Design review: a nanobody against a DUF6057 family protein

Target, a DUF6057 family protein from Bacteroidales (possibly one domain of it): MLNLGPELSYLCDRDSTNRMAFEYLMSNLILSNQITRFAENLGRIRNFAYPSLPRLYEEALYSYKLGVDDETFQALGFTISQETEKRFRNYYILYQHKELKKLKEQFGDTFWYYLHFLSPYGNKIIDK
Starting binder, a nanobody of 112 residues: EVQLVESGGGLVQAGGSLRLSCVASGITLRRPPNAWYRQPPGNERDWVATIEGDDTDYADSVKGRFTVSRDNAKNTLYLQMNSLEPEDTATYYCWDFVMNIWGQGTLVTVSS

The predicted pose of the binder on its target:
Amino acid sequence: MLNLGPELSYLCDRDSTNRMAFEYLMSNLILSNQITRFAENLGRIRNFAYPSLPRLYEEALYSYKLGVDDETFQALGFTISQETEKRFRNYYILYQHKELKKLKEQFGDTFWYYLHFLSPYGNKIIDK
Amino acid sequence: EVQLVESGGGLVQAGGSLRLSCVASGITLRRPPNAWYRQPPGNERDWVATIEGDDTDYADSVKGRFTVSRDNAKNTLYLQMNSLEPEDTATYYCWDFVMNIWGQGTLVTVSS
């Protein structure tokens, strides 16, 4: 897979108003499972008039939060909504109980489902 | 970059003990569920043990013999394996639920 992250980062650095470069950068990082780099670049969103974090960005950001200490996450200056926390908890419950059909039906459009079941960069042997 | 690296595998006689380690980088293990799986030669990957916070759970085949634990200061997950049997021969993998990341595995061979 092509790693377009450095090229897209360069475009964002040269023109902080380039919304297309920013959105392609973030999508590339999410889909290639580069969550640390996603979080490092999320601050660029403040250059644009987003009314709130897009849902997929917040889902990926929550996965980042769970994998770092509280000080590291707080330094980013973002908060996670209670709705996203509740949705992840419900996702985890269905996953634990092996409710795979419900998991796909209710959460199949989430970053978490993509990461566990669809991503070519993750191990797809999760459970039988 | 997020990585999990297992170590501590080797050859051991039946009845023996081994302690496996899984060192994480790029993620902190203290919050999300983590697990050990194993893949016997020619077979599918089987669940062994899970730790989430302080809660642990084990496959029936290893209860009482294996203990999963975590050292937050070292960002390391452990699997203490006692009373090893030849059926425990497998490549052992650690796994992180949140990021769906596996280590490369460490081979344990238990001789009769």

Both chains are numbered sequentially from their first residue. The site on the target is mostly helical. Phe88, Tyr91, Tyr92 and Tyr95 give it an aromatic face, with Arg89 and Gln96 close by. To one side lie Ile35, Ser63, Leu66, Gly67 and Asp70, with Val68 and Asp69 in a loop; to the other lie Leu115, His116 and the loop residue Asn123. The starting binder met this surface mainly with CDR1 and CDR3, while Glu52 reached Tyr92 from CDR2. Every structure and every change in binding described here was computed; none was measured in a laboratory. Each round below mutated the current lead, the best design so far.

1. Threonine 28 to lysine, proline 32 to glycine and asparagine 100 to aspartate were made together, and predicted binding was reduced. In the current lead, the side chain of the binder's Asn100, in CDR3, hydrogen-bonded to the backbone of the target's Leu115 and packed against Leu115 and His116. Asp100 turned instead to the target's Tyr95 and Asn123, and the whole binder shifted. In CDR1, Lys28 lost the light touches Thr28 had made around Gly67, while Gly32 still grazed Leu66. Losing the Leu115 hydrogen bond may have hurt, but three mutations arrived at once. The lead was unchanged.

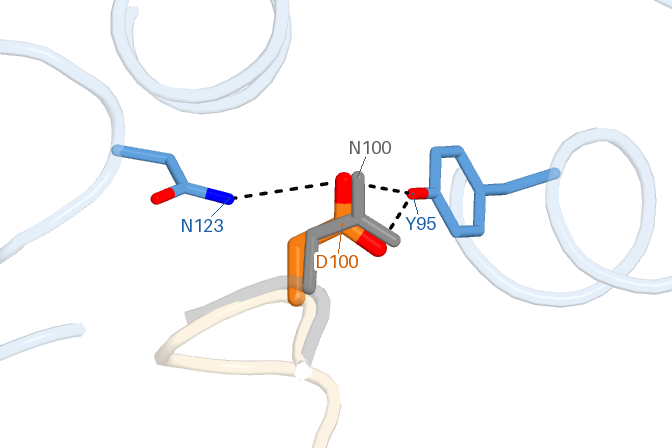
Asparagine 100 to aspartate, with the old side chain in gray, the new one in orange and the target's Tyr95 and Asn123 in blue. Only one of the repeated predictions is pictured each time, with dashes for its possible hydrogen bonds; the discussion ignores those that don't recur across predictions.

2. Isoleucine 27 to leucine, proline 33 to threonine and phenylalanine 97 to histidine were strongly disfavored by the calculation. Ile27 and Pro33, both in CDR1, had packed on the target's Gly67 and Tyr92. Phe97, in CDR3, had lain against Phe88, Tyr91, Tyr92, Tyr95 and His116, and its backbone had hydrogen-bonded to His116. The model could not place the variant reliably, so its new contacts cannot be read. A more polar side chain at 97 probably suits that aromatic surface poorly, though the round does not separate the three mutations. The lead stood.

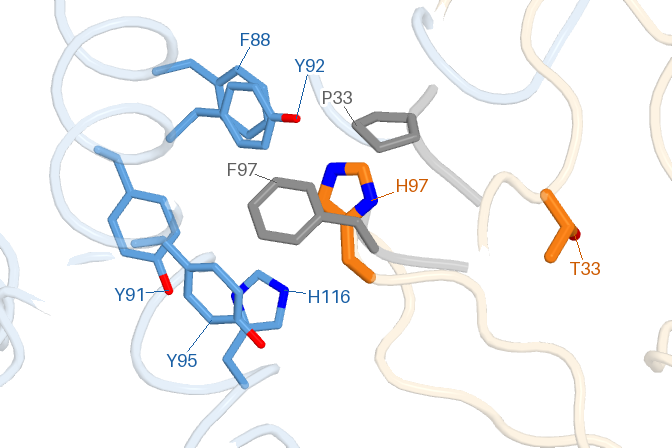
Phenylalanine 97 to histidine and proline 33 to threonine, laid onto the earlier design's pose, near the target's Phe88, Tyr91, Tyr92, Tyr95 and His116.

3. Phenylalanine 97 to leucine was tested alone, and predicted binding was greatly reduced. The position is the one in CDR3 that faced the target's four aromatic residues and His116. No trustworthy placement came back for the leucine variant, so the lost contacts cannot be listed one by one. Leucine is nonpolar, like phenylalanine, but has no aromatic ring, and that is the likeliest reason for the drop. The mutation was not kept.

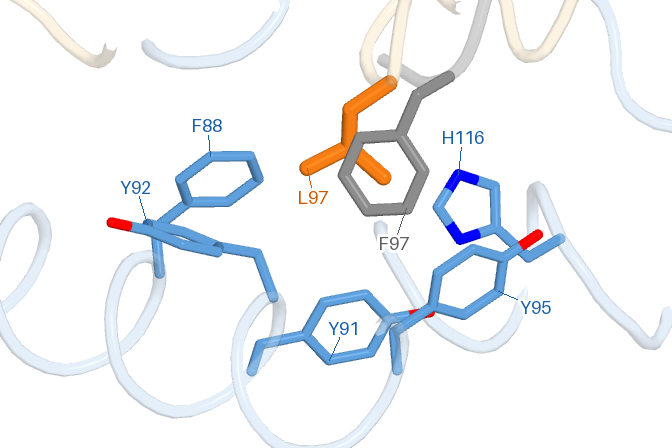
Phenylalanine 97 to leucine, beside the target's Phe88, Tyr91, Tyr92, Tyr95 and His116.

4. Phenylalanine 97 to leucine was combined with valine 98 to alanine, and again predicted binding fell by a wide margin. Val98, the next residue along CDR3, had packed on the target's Ser63 and Leu66. Once more the modelled position was too uncertain to interpret. Leucine 97 had already been enough for a large loss by itself, so this round says little about alanine 98. Its smaller side chain would be expected to cover less of Leu66, but that remains untested. The lead carried on as before.

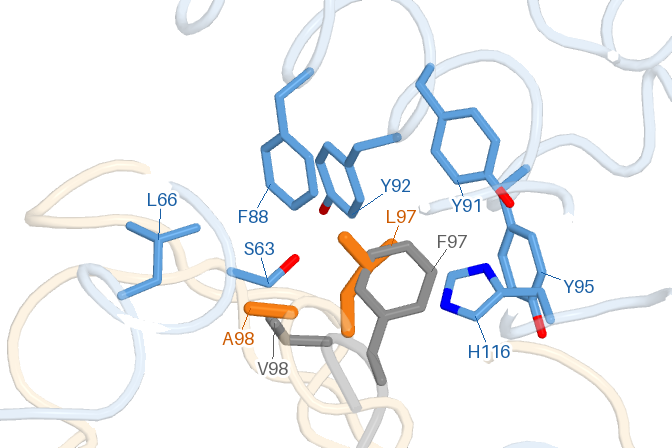
Phenylalanine 97 to leucine and valine 98 to alanine, with the target's Ser63, Leu66, Phe88, Tyr91, Tyr92, Tyr95 and His116.

5. Arginine 31 to histidine came with phenylalanine 97 to tyrosine, a pair the calculation strongly disfavored. Arg31, in CDR1, had formed a salt bridge with the target's Asp70, and Phe97 had sat in its aromatic surroundings. Tyrosine keeps the ring but adds a polar hydroxyl, which may be unwelcome where phenylalanine was packed. Histidine 31 could equally have weakened the pairing with Asp70. The variant had no dependable pose, so the two effects cannot be told apart. Neither mutation was carried forward.

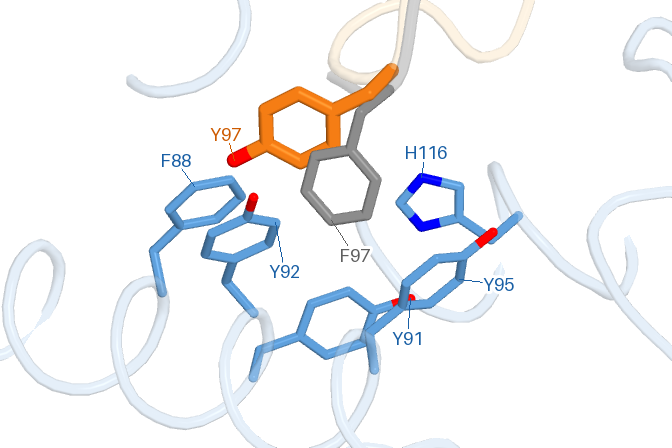
Phenylalanine 97 to tyrosine, laid onto the earlier design's pose, near the target's Phe88, Tyr91, Tyr92, Tyr95 and His116.

6. Three neighbors in CDR3 changed together: phenylalanine 97 to asparagine, valine 98 to proline and methionine 99 to threonine. Predicted binding was greatly reduced. These residues had covered the aromatic face, the Ser63 and Leu66 patch, and Ile35 of the target, in that order. The model offered no reliable arrangement for their replacements. Asparagine and threonine are more polar than the residues they replaced, which probably costs nonpolar packing, but no single mutation can be blamed. The lead stayed put.

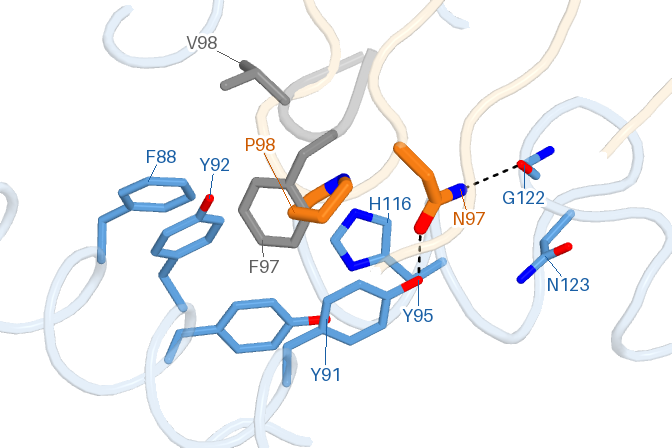
Phenylalanine 97 to asparagine and valine 98 to proline, near the target's Phe88, Tyr91, Tyr92, Tyr95, His116, Gly122 and Asn123.

7. Threonine 28 to valine, arginine 30 to lysine and aspartate 57 to glutamate went in together, and predicted binding was improved. Thr28 had only grazed the target around Gly67. Val28 packed on Gly67 and Val68, and a hydrogen bond joined its backbone to that of Gly67. Lys30 lost the faint contact Arg30 had made with Asp70, and Glu57, in CDR2, lightly touched Gln96. Valine's nonpolar side chain is a plausible source of the gain, although the round does not isolate it. All three mutations entered the current lead.

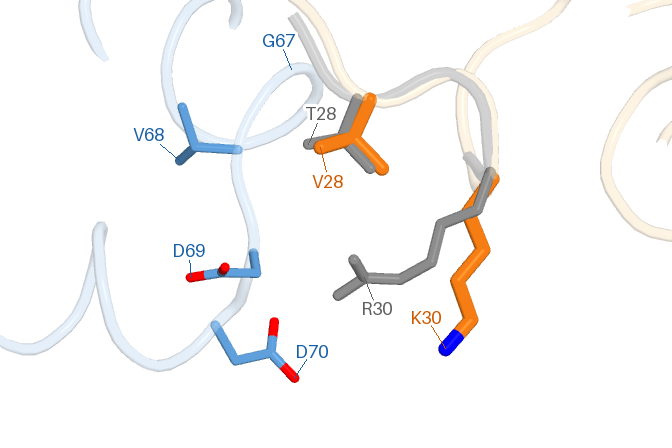
Threonine 28 to valine and arginine 30 to lysine, beside the target's Gly67, Val68, Asp69 and Asp70.

8. Phenylalanine 97 to isoleucine, made alone, left predicted binding far lower. Here the pose could be read. Ile97 still packed on the target's Phe88, Tyr91, Tyr92 and His116 and kept the backbone hydrogen bond to His116, but contact with Tyr95 was gone. The binder shifted too: Val28 lost its hold on Gly67, Met99 left Ile35, and Arg31 came close to the like-charged Lys65. As with leucine, the missing aromatic ring is the likely cause. Phe97 remained in the lead.

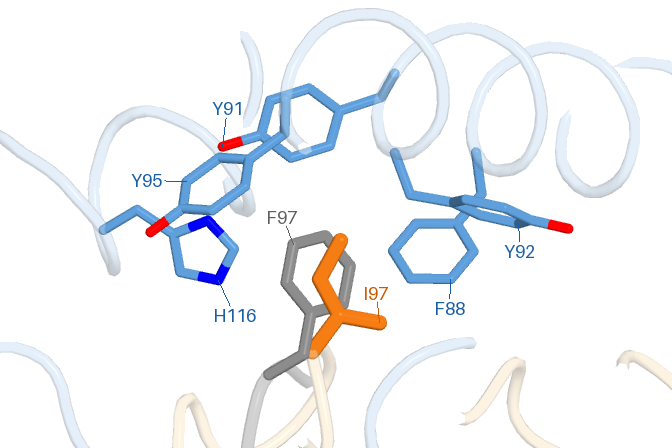
Phenylalanine 97 to isoleucine, with the target's Phe88, Tyr91, Tyr92, Tyr95 and His116.

9. Glutamate 57 to serine was a single mutation in CDR2, and predicted binding was essentially unchanged. Glu57 had made only a light contact with the target's Gln96, and Ser57 made no lasting contact at all. The shorter side chain gave up little because there was little to lose. With no gain to justify the swap, glutamate 57 stayed in the lead.

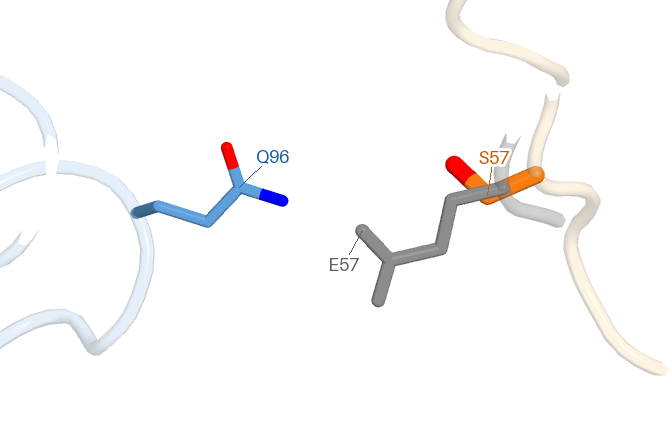
Glutamate 57 to serine, near the target's Gln96.

10. Glutamate 52 to histidine, valine 98 to leucine and asparagine 100 to aspartate formed the next set, and it was heavily disfavored by the calculation. In the lead, Glu52 made a salt bridge with the target's Arg89 and a hydrogen bond to Tyr92; His52 packed on Phe88 instead. Leu98 kept Ser63 and Leu66 and added Ile125. Asp100 again exchanged the Leu115 backbone for Tyr95 and Asn123. The pose moved, and Val28 lost its contacts with Gly67 and Val68. Removing the negative charge opposite Arg89 may explain part of the loss, but the three effects are entangled. None was adopted.

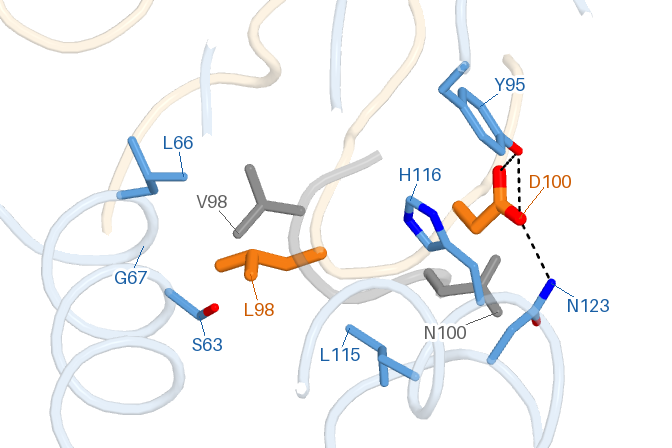
Valine 98 to leucine and asparagine 100 to aspartate, near the target's Ser63, Leu66, Gly67, Tyr95, Leu115, His116 and Asn123.

11. Proline 32 to leucine was tried by itself in CDR1, and predicted binding was greatly improved. Pro32 had merely brushed the target's Leu66, whereas Leu32 packed on both Leu66 and Tyr92. The binder resettled, with Lys30 hydrogen-bonding to the backbone of Val68 and Glu52 to Gln96. Some packing was given up, including Trp95 on Tyr95 and Phe97 on Tyr91. Leucine's larger nonpolar side chain probably paid for those losses. Because nothing else was mutated, the gain belongs to this change, and Leu32 joined the lead.

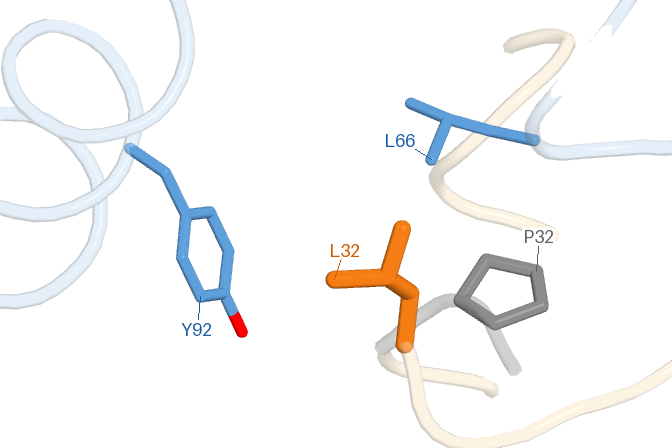
Proline 32 to leucine, beside the target's Leu66 and Tyr92.

12. Arginine 31 to asparagine and proline 33 to isoleucine were paired, and predicted binding was improved again. By this stage Arg31 had no steady partner on the target; Asn31 packed on Leu66. Ile33 held the place against Tyr92 that Pro33 had occupied. As the pose adjusted, Leu32 exchanged Tyr92 for Gly67, Glu52 regained its salt bridge with Arg89, and Glu57 hydrogen-bonded to Gln96. Lys30 lost its hydrogen bond to Val68. The recovered charge pairing may have helped, but credit cannot be divided between the mutations. Both were carried forward.

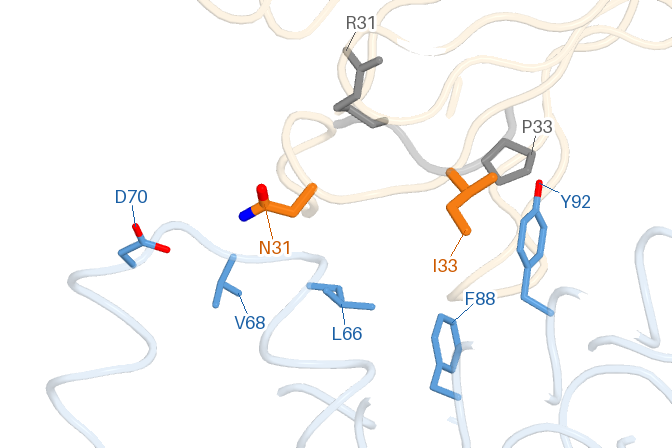
Proline 33 to isoleucine and arginine 31 to asparagine, with the target's Leu66, Val68, Asp70, Phe88 and Tyr92.

13. Valine 28 to alanine, isoleucine 33 to valine and asparagine 100 to lysine were introduced together, and predicted binding dropped steeply. Val28 and Ile33 had been packing on the target's Val68 and Tyr92, while the side chain of Asn100 hydrogen-bonded to the backbones of Leu115 and Gly122. The variant's position was too uncertain to show what replaced these contacts. Alanine and valine are each smaller than the residues they replaced, so thinner nonpolar cover is a reasonable guess, but lysine 100 may matter as much. The lead was retained.

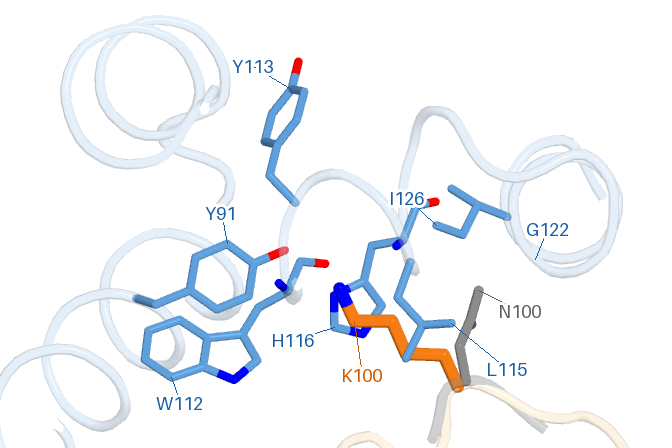
Asparagine 100 to lysine, laid onto the earlier design's pose, near the target's Tyr91, Trp112, Tyr113, Leu115, His116, Gly122 and Ile126.

14. Asparagine 31 to methionine, tryptophan 95 to methionine and asparagine 100 to alanine together were strongly disfavored by the calculation. Met31 lost the packing on Leu66, while Met95 still lay against Tyr95. Ala100 touched Leu115 and His116, but its side chain cannot form the hydrogen bonds Asn100 had made to the backbones of Leu115 and Gly122. That loss is a likely contributor. Leu29 gained Tyr64 and Gly67 as the binder shifted, while Val28 and Leu32 let go of their contacts near Gly67. The lead did not change.

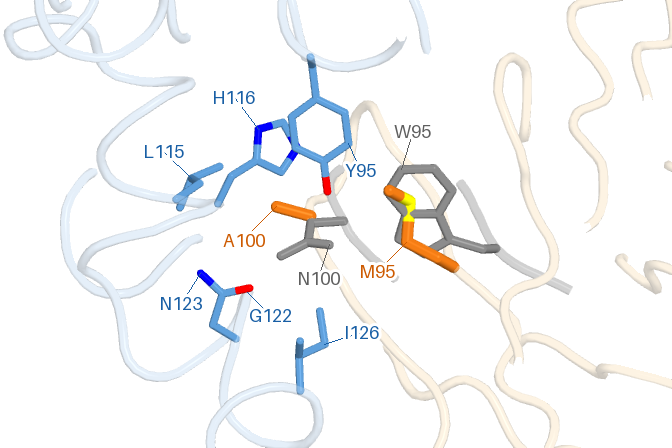
Asparagine 100 to alanine and tryptophan 95 to methionine, near the target's Tyr95, Leu115, His116, Gly122, Asn123 and Ile126.

15. Isoleucine 27 to threonine, valine 28 to histidine and threonine 50 to lysine were combined, and predicted binding was much reduced. The local contacts hardly explain it: Thr27 still grazed the target's Gly67, and His28 kept the backbone hydrogen bond there while packing on Gly67 and Val68. Lys50 had no steady partner. Farther away, Asn31 lost Leu66 and Glu52 lost its salt bridge with Arg89. That broken charge pair is one possible reason, though the round cannot assign it to a particular mutation. All three were dropped.

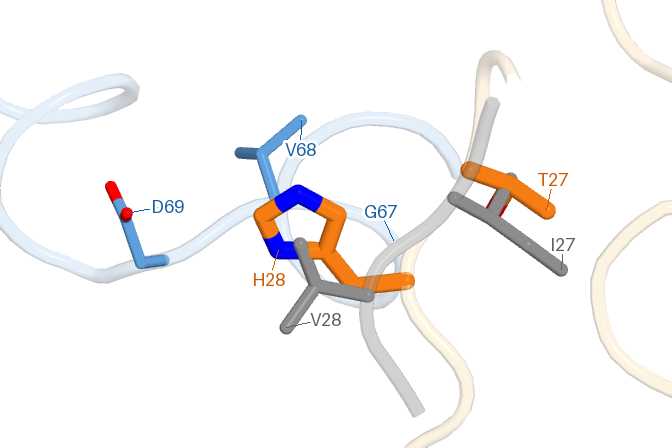
Valine 28 to histidine and isoleucine 27 to threonine, beside the target's Gly67, Val68 and Asp69.

16. Asparagine 34 to leucine, aspartate 54 to serine and methionine 99 to histidine were made as a group, and predicted binding was improved. Neither position 34 nor position 54 touched the target steadily before or after. Met99 had packed on Ile35; His99 kept that contact, added Ser63, and hydrogen-bonded through its side chain to the Ser63 backbone. Leu32 lost its packing on Gly67. The new polar contact makes histidine 99 the most visible candidate for the gain, but the other two mutations were not tested apart from it. All three were kept.

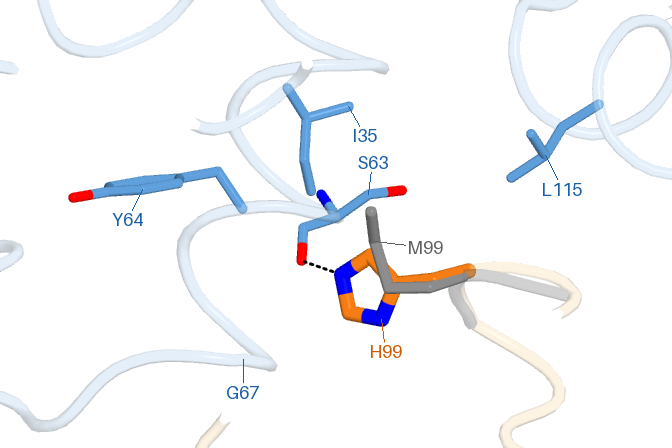
Methionine 99 to histidine, near the target's Ile35, Ser63, Tyr64, Gly67 and Leu115.

The design from round 16 was the best overall, with predicted binding far improved over the starting binder.

Final binder: EVQLVESGGGLVQAGGSLRLSCVASGIVLKNLILAWYRQPPGNERDWVATIEGSDTEYADSVKGRFTVSRDNAKNTLYLQMNSLEPEDTATYYCWDFVHNIWGQGTLVTVSS

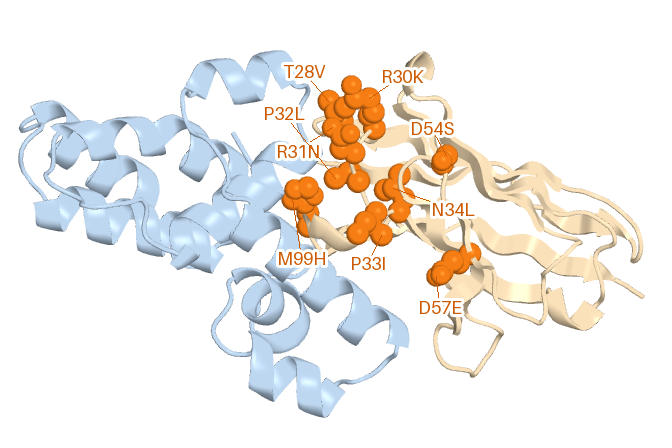
The whole final complex, with the target in pale blue, the binder in pale orange and the side chains that differ from the start as orange spheres.

For this target, the predictions favor a binder that keeps phenylalanine at 97, against Phe88, Tyr91, Tyr92, Tyr95 and His116. Leucine and isoleucine each failed there alone, and histidine, tyrosine and asparagine did no better in company. The safest reading is that the site wants a ring without added polarity.

The clearest gain to build on is leucine at 32, a nonpolar side chain over Leu66. Around it, the lead came to favor valine at 28, asparagine at 31 and isoleucine at 33, but those arrived in groups, so their separate worth is unproven. Position 98 packs on Ser63 and Leu66, and valine was never bettered there, though its replacements were always tested with other mutations.

Polar contacts matter at the edges. Asparagine at 100 is worth keeping for its hydrogen bond to the Leu115 backbone: aspartate, lysine and alanine all appeared in losing sets, though never alone. Glutamate at 52 can pair with Arg89, and histidine at 99 can reach the Ser63 backbone; both are sensible choices rather than isolated proofs. Position 57 looks tolerant, since serine matched glutamate when tested, although glutamate later reached Gln96.

The main things to avoid are replacing Phe97, trading away the side-chain hydrogen bond at 100, and removing the negative charge at 52. Testing the grouped mutations one at a time would show which of these lessons hold by themselves.